The starting design is a 112-residue nanobody aimed at a co-chaperone DjlA N-terminal domain-containing protein from Robiginitomaculum sp., and it sits with all three CDR loops against a mostly helical patch. The structures and effects described here come from a computational model, so they are plausible predictions that no experiment has checked.

Target sequence: MTNTRADTLIEDYGKFTPMSMNEAGALAHRVFADGAASREEAEILLGACSLFDESDLGWRHVVSQEIQRHVLDDGQMRAGAEDWLIATLASLQTPQSISLDLVQGVMLAADNATAKLGQIGLRSALSCMKAVANDAQALSAQTG

Starting nanobody: EVQLVESGGGLVQAGGSLRLSCVASGININVNAMAWYRQPPGNERDWVATIIVTYIKYADSVKGRFTVSRDNAKNTLYLQMNSLEPEDTATYYCWDYANKIWGQGTLVTVSS

In silico complex, binder last:
């Protein structure tokens, strides 16, 4: 059976999940040692975010690391990569905590990211804050 | 409103084939992580297969007999079931990981 490197990473990570961030990052770098993930592989990694618990810091680190490698070339957003990332996060319904990781990581690393990507990051951050507030209210009602 | 509707179930003899469909409305599932599950009578729901873009993984019990595919134009996920066995008798459900929703299920009965 012929698998992409993304398939291999998902399967190998899944055997040992949750990994530490360092272990997960090292695994991903070994799997992608020959070069950054292709567009298809990046999409598979993003889609896999729905399979793992969004609190799985190892997987969140893998996705942030490998998506940065996909969209950036020496600190520069590759042509079309910003628009692709924005559309793909929406299309795959990537968890907002992971979208925030990605956007923050790319914004810190990129010289030429635009306000459009920053707006996605802000929306993800507000969504994460709303989820925390709702959980706190539910817990308070439960204990009150 | 987001909805998944399975169809294509029915009665089939052992060794036969069926194709199940899962039609989505209210969401586009073309690239969503999706799965097929089945619930045998009186038992818990068992995982059958997962699809993420072009990545597809099958439960060992169905490998080589079942195939998952999508039709993006119809917003539909398929499960092609070949070489059916009585143990495949179950209600089959599709699952959308991102939206955390189940379809209503479609019953497959495999007679010996």
């Amino acid at each position: 059976m012929t698998n992409t490197r993304a398939d291999t990473l998902i399967e190998d990570y899944g055997k040992f999940t949750p990994m530490s961030m360092n272990e997960a990052g090292a695994l991903a770098h070994r799997v992608f040692a020959d070069g950054a993930a292709s567009r298809e592989e990046a999409e598979i990694l993003l889609g896999a975010c729905s399979l793992f618990d969004e609190s799985d810091l190892g997987w969140r680190h893998v996705v942030s690391q490998e998506i940065q490698r996909h969209v950036l070339d020496d600190g520069q957003m590759r042509a079309g990569a910003e628009d692709w990332l924005i559309a793909t996060l929406a299309s795959l319904q990537t968890p907002q905590s992971i979208s925030l990781d990605l956007v923050q990581g790319v914004m810190l690393a990129a010289d030429n990211a635009t306000a459009k990507l920053g707006q996605i990051g802000l929306r993800s951050a507000l969504s994460c804050m709303k989820a925390v507030a709702n959980d706190a209210q539910a817990l308070s009602a439960q204990t009150g | 409103e987001v909805q998944l509707v399975e169809s294509g179930g029915g009665l089939v003899q052992a060794g036969g084939s069926l194709r199940l469909s899962c039609v989505a409305s209210g969401i586009n599932i073309n690239v969503n992580a999706m799965a097929w599950y089945r619930q045998p009578p009186g038992n818990e729901r068992d995982w059958v297969a997962t699809i993420i873009v072009t990545y597809i993984k099958y439960a060992d019990s169905v490998k080589g007999r079942f195939t998952v595919s999508r039709d993006n134009a119809k917003n539909t996920l398929y499960l092609q079931m070949n070489s059916l066995e009585p143990e495949d008798t179950a209600t089959y459900y599709c699952w959308d990981y991102a939206n955390k929703i189940w379809g209503q299920g479609t019953l497959v009965t495999v007679s010996s």

Numbering runs sequentially along each chain, not by an antibody scheme. In CDR2, Ile52 rests on the target's Ile44, Gly47, Ala48 and Leu51, and Val53 on its Glu43 and Ile44. Thr54 hydrogen-bonds to the target's Glu40, while Tyr55 lies against its Asp7, Ile10, Glu11 and Ile44.

In CDR1, Val31 touches the target's Ser91 and Leu92, and Asn32 hydrogen-bonds to its Gln93. CDR3 meets that same glutamine through Ala98 and a hydrogen bond from Asn99, and sets Tyr97 against the target's Ser50 and Leu51. This design is the first baseline, and each trial is compared with the baseline of the moment.

Q: What's the verdict on Thr54His?

A: Unfavourable, with weaker predicted binding. Histidine touches the target's Thr2, Glu40 and Ile44, but gives up threonine's hydrogen bond to Glu40. The wider contact apparently doesn't repay the loss of a well-placed hydroxyl, so Thr54 stays.

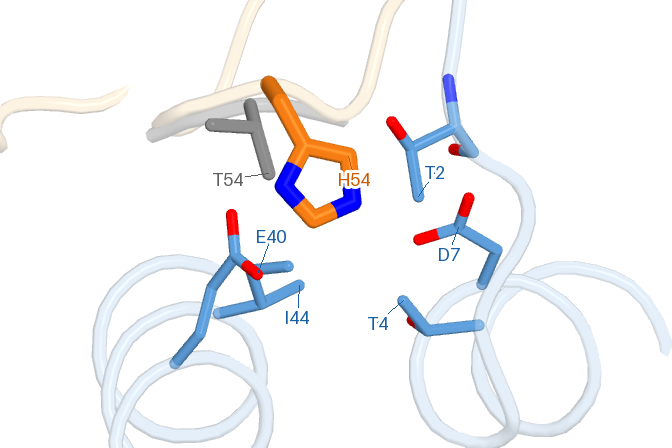
Thr54His near the target's Thr2, Glu40 and Ile44, with the old side chain in gray, the new one in orange and target residues in blue. Only one of the repeated predictions is pictured each time, with dashes for its possible hydrogen bonds; the description keeps to bonds found in a majority of the models.

Q: Hey, Val31Leu: good idea or bad idea for binding?

A: Neither, really. Predicted binding holds about steady. The longer side chain keeps contact with the target's Leu92 and leaves Ser91, while the binder's Lys57 gains a salt bridge to the target's Glu11. The baseline doesn't change.

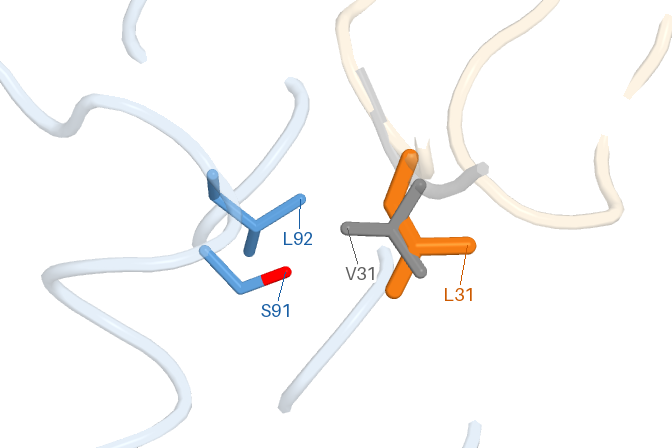
Val31Leu beside the target's Ser91 and Leu92.

Q: Is binding to the target preserved in the Val31Leu + Tyr97Thr + Ala98Thr variant?

A: Preserved and improved, the model predicts. Leu31 now touches the target's Glu43 and Leu92. Thr97 keeps the target's Ser50 but lets go of Leu51, and Thr98 only grazes Ser50 and Leu92 where alanine rested on Gln93. The binder's Lys57 packs against and pairs with the target's Glu11, while Asn99 loses its hydrogen bond.

Val31Leu alone was neutral, which suggests that the CDR3 changes matter, though this trial can't separate them. All three replacements enter the baseline.

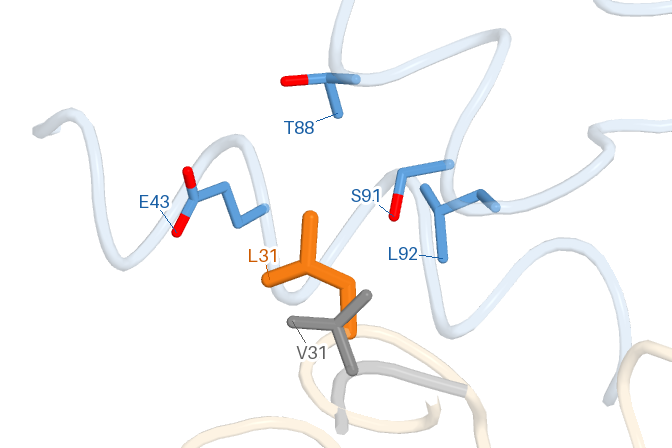
Val31Leu with the target's Glu43, Thr88, Ser91 and Leu92.

Q: Would you expect Lys57Tyr + Thr98Val + Asn99Ser to loosen this binder's hold on the target?

A: Yes, the predicted hold loosens sharply, and the model can't place the binder reliably. Tyrosine lacks the charge that paired Lys57 with the target's Glu11, valine removes Thr98's hydroxyl, and serine shortens a side chain that was brushing the target's Gln93. Any of these could contribute, and none is kept.

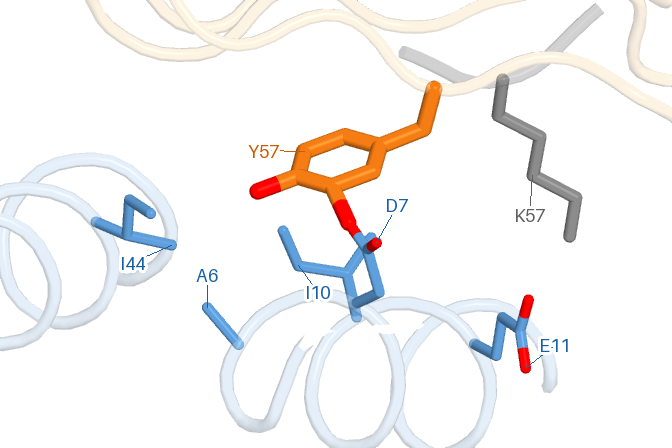
Lys57Tyr near the target's Asp7, Ile10, Glu11 and Ile44.

Q: What's the verdict on Ile52Pro?

A: Strongly unfavourable in the model, with no dependable bound arrangement. Isoleucine covers a nonpolar patch formed by the target's Ile44, Gly47, Ala48 and Leu51. Proline has less reach and constrains the backbone, so it probably both uncovers the patch and distorts CDR2. Ile52 stays.

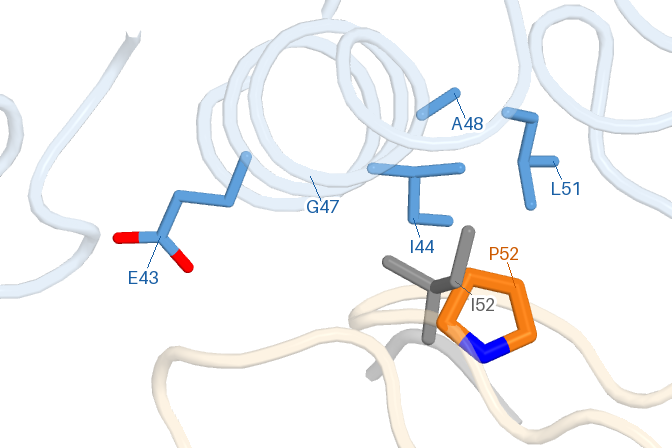
Ile52Pro laid onto the earlier design's pose, by the target's Ile44, Gly47, Ala48 and Leu51.

Q: Leu31Phe + Ile52Leu + Thr97Ile: good idea or bad idea for binding?

A: Bad idea by this prediction; binding drops steeply and the placement becomes uncertain. Phenylalanine adds bulk where Leu31 met the target's Glu43 and Leu92, leucine shifts the branch point over the nonpolar patch, and isoleucine replaces a polar neighbour of the target's Ser50. Shape may matter more than greasiness here, but no single replacement can be blamed. The baseline stands.

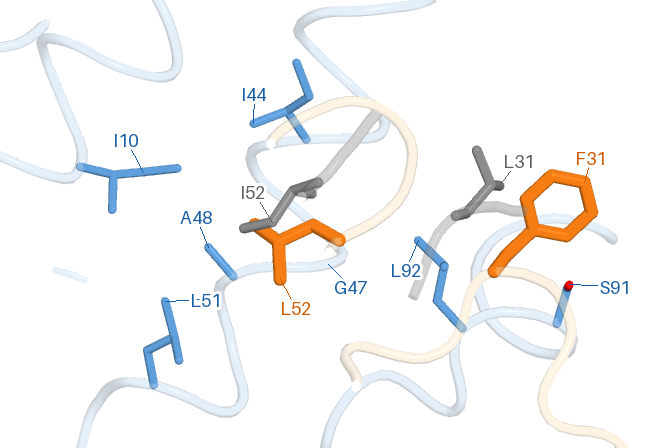
Ile52Leu and Leu31Phe with the target's Ile44, Gly47, Leu51 and Leu92.

Q: Is binding preserved in the Tyr55Ser variant?

A: No, it's predicted to be reduced. In the baseline, tyrosine lies across the target's Asp7, Ile10, Glu11 and Ile44 and hydrogen-bonds to Glu11. Serine finds a hydrogen bond to Asp7 and still touches Ile44, but loses Ile10 and Glu11. A short polar side chain seems only a partial substitute, and Tyr55 remains.

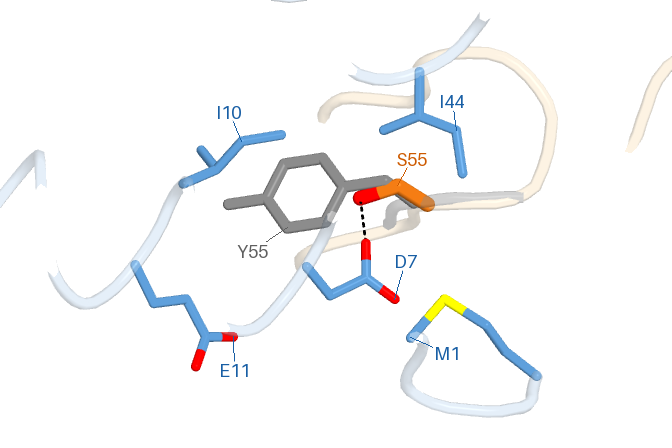
Tyr55Ser beside the target's Asp7, Ile10, Glu11 and Ile44.

Q: Would you expect Ala33Tyr + Thr98Arg + Asn99Asp to loosen the hold?

A: Yes, greatly, according to the model, which finds no convincing way to dock it. In CDR1, Ala33 was just within reach of the target's Gly47 and Ser50, and a tyrosine may not fit there. CDR3 also takes on two charges where it lightly touched the target's uncharged Ser50, Leu92 and Gln93. These effects can't be untangled, and the variant is dropped.

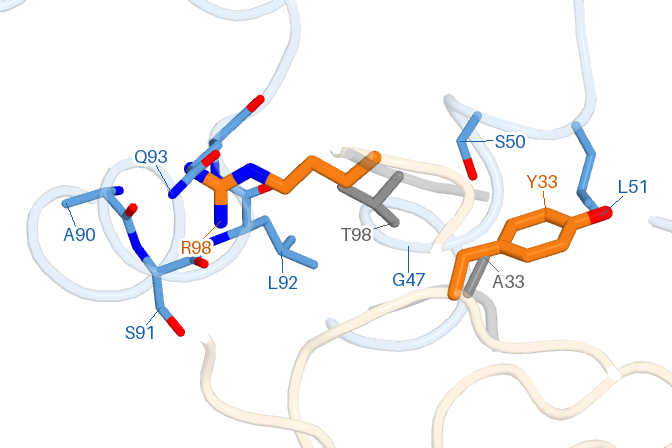
Ala33Tyr and Thr98Arg laid onto the earlier design's pose, near the target's Gly47, Ser50, Leu92 and Gln93.

Q: What's the verdict on Leu31Phe + Ala33Leu + Thr98Ile?

A: Unfavourable, with far weaker predicted binding and no trustworthy pose. All three side chains grow, facing the target's Glu43 and Leu92, its Gly47 and Ser50, and its Ser50 and Leu92, respectively. Crowding is a reasonable guess, though its source isn't isolated. Nothing carries forward.

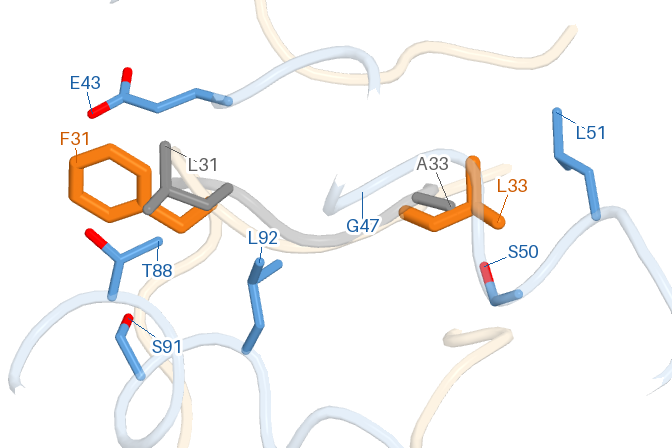
Leu31Phe and Ala33Leu laid onto the earlier design's pose, by the target's Glu43, Gly47, Ser50 and Leu92.

Q: Hey, Ala33Pro: good idea or bad idea for binding?

A: Good idea, as computed affinity rises. Proline settles against the target's Gly47 and Ser50, which alanine only skimmed. Glycine leaves a shallow spot on a helix, and a compact ring plausibly fills it while stiffening the binder's loop.

The rest of the interface adjusts too. Thr98 now rests on the target's Leu92 and Gln93, and Asn99 regains its hydrogen bond to Gln93. Meanwhile Leu31, Tyr55 and Lys57 lose packing against the target's Leu92, Ile44 and Glu11, respectively. Pro33 joins the baseline.

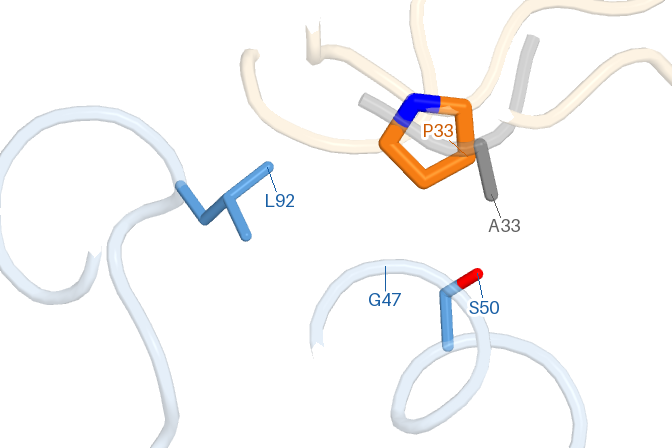
Ala33Pro with the target's Gly47, Ser50 and Leu92.

Q: Is binding preserved in the Thr98Asn variant?

A: No, the model has it greatly reduced. Asparagine makes a hydrogen bond to the backbone of the target's Leu92, but gives up threonine's packing on Leu92 and Gln93. A snug fit appears to be worth more here than an extra polar link. Thr98 is retained.

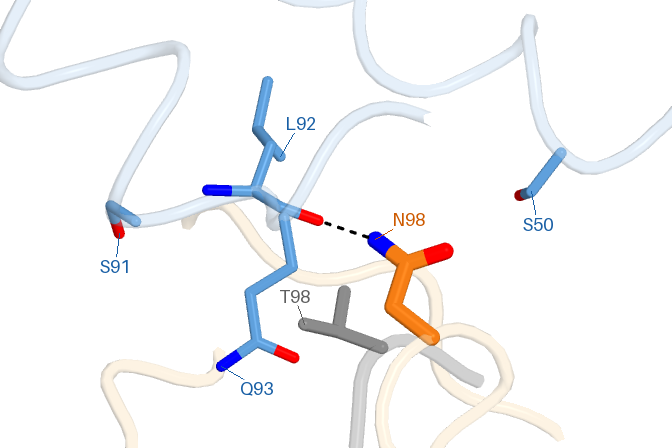
Thr98Asn near the target's Ser91, Leu92 and Gln93.

Q: Would you expect Tyr55Phe to loosen the hold?

A: Yes, the modelled hold loosens a great deal. The ring still lies on the target's Asp7, Ile10 and Glu11, but without a hydroxyl it can't hydrogen-bond to Glu11. Serine, which kept a hydroxyl, cost less, albeit on an earlier baseline. Both results suggest that this acidic spot wants a hydrogen-bond donor, so tyrosine stays.

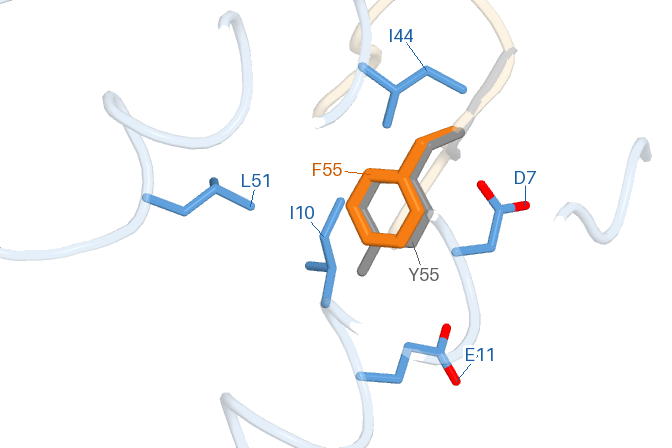
Tyr55Phe against the target's Asp7, Ile10 and Glu11.

Q: What's the verdict on Thr98Ala?

A: Unfavourable, with weaker binding expected. Going back to alanine leaves only faint contact with the target's Leu92 and Gln93, although the binder's Thr97 moves back against the target's Ser50. As with asparagine, lost packing is the likely cost, and the baseline keeps threonine.

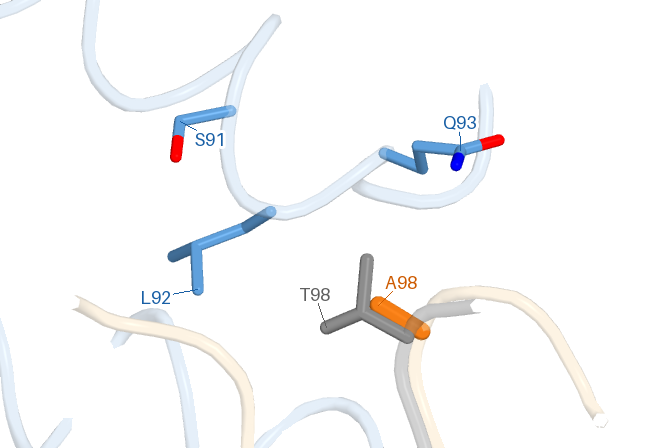
Thr98Ala beside the target's Ser91, Leu92 and Gln93.

Q: Pro33Tyr + Ile52Phe + Thr97Tyr: good idea or bad idea for binding?

A: Bad idea in the model; binding falls a long way and no pose is credible. Two aromatic rings replace the side chains fitted around the target's Gly47, perhaps leaving too little room against the helix. Tyrosine also returns at position 97, where threonine was hardly touching the target's Ser50. The individual costs are unknown, and the baseline is unchanged.

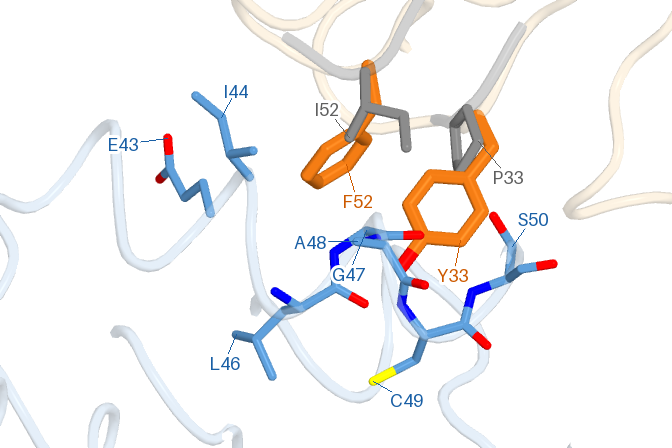
Pro33Tyr and Ile52Phe laid onto the earlier design's pose, by the target's Ile44, Gly47, Ala48 and Ser50.

Q: Is binding preserved in the Pro33Glu + Ile52Leu + Asn99Gln variant?

A: No, predicted binding is much reduced, and the binder's position is left in doubt. Glutamate brings a negative charge to the spot by the target's Gly47 and Ser50, leucine reshapes the contact with the nonpolar patch, and glutamine lengthens the side chain bonded to the target's Gln93. Each is a possible cause, and none is adopted.

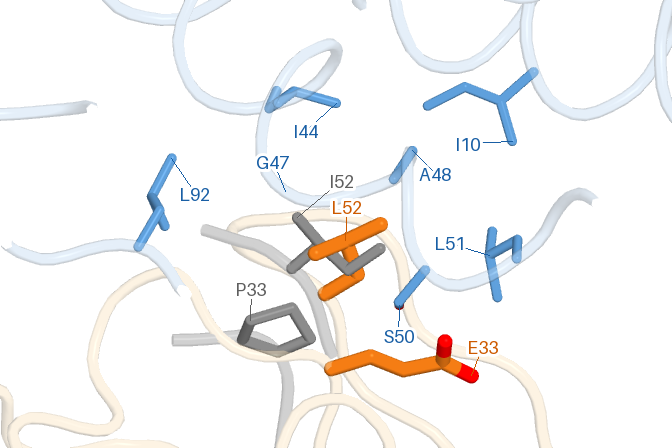
Ile52Leu and Pro33Glu with the target's Ile44, Gly47, Ser50 and Leu51.

Q: Would you expect Val53Phe + Tyr55Leu + Thr98Tyr to loosen the hold?

A: Yes, by a wide margin in the prediction, which settles on no reliable complex. Large rings replace the compact side chains that met the target's Glu43 and Ile44 and its Leu92 and Gln93. Leucine also can't hydrogen-bond to the target's Glu11, a loss that looked costly with Tyr55Phe, though its share here is unknown. The variant is set aside.

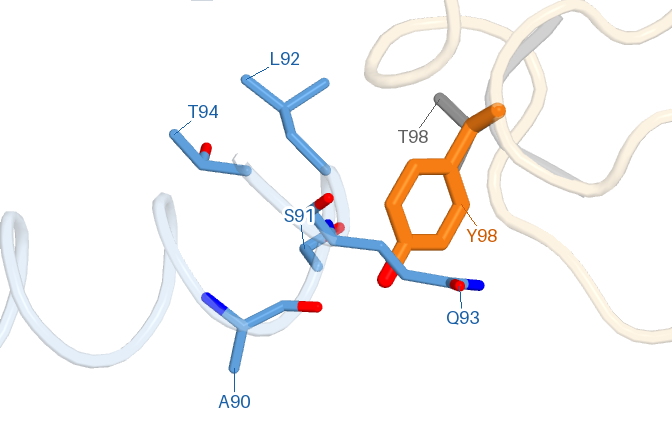
Thr98Tyr laid onto the earlier design's pose, near the target's Ser91, Leu92 and Gln93.

The best design overall is therefore the last baseline, carrying Val31Leu + Ala33Pro + Tyr97Thr + Ala98Thr. It is predicted to bind far better than the starting nanobody, and the model is confident about its interface.

Final nanobody: EVQLVESGGGLVQAGGSLRLSCVASGININLNPMAWYRQPPGNERDWVATIIVTYIKYADSVKGRFTVSRDNAKNTLYLQMNSLEPEDTATYYCWDTTNKIWGQGTLVTVSS

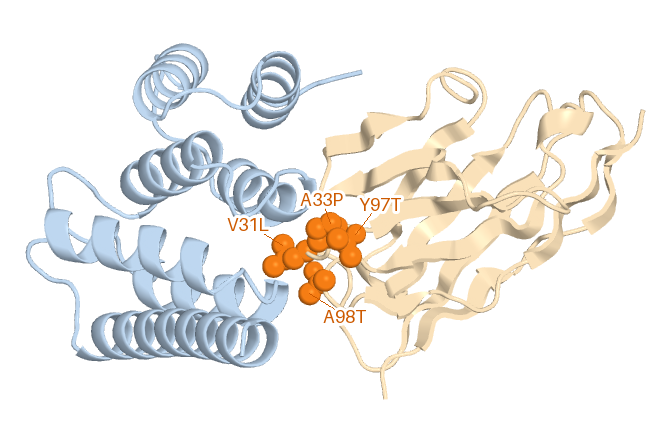
The final complex, with the target in pale blue, the binder in pale orange and side chains that differ from the start as orange spheres.

So what does this target want? The predictions favor compact, close-fitting side chains along its central helix: Ile52 on the target's Ile44, Gly47, Ala48 and Leu51, and Pro33 against its Gly47 and Ser50. Val53 and Leu31 add contact around the target's Glu43, though neither is shown to be the best choice.

At the acidic edge, the model prefers hydroxyls that reach their partners, Thr54 to the target's Glu40 and Tyr55 to its Glu11. On the target's Leu92 and Gln93 loop, it favors the packing of Thr98 over alanine or asparagine, with Asn99 hydrogen-bonding alongside.

The predictions argue against proline at binder position 52, removing the hydroxyls at 54 and 55, and trading packing for a lone hydrogen bond at 98. Bulky or charged side chains at 33 and 98 and aromatics at 31, 52 and 53 also look risky, although they were tried only in combination.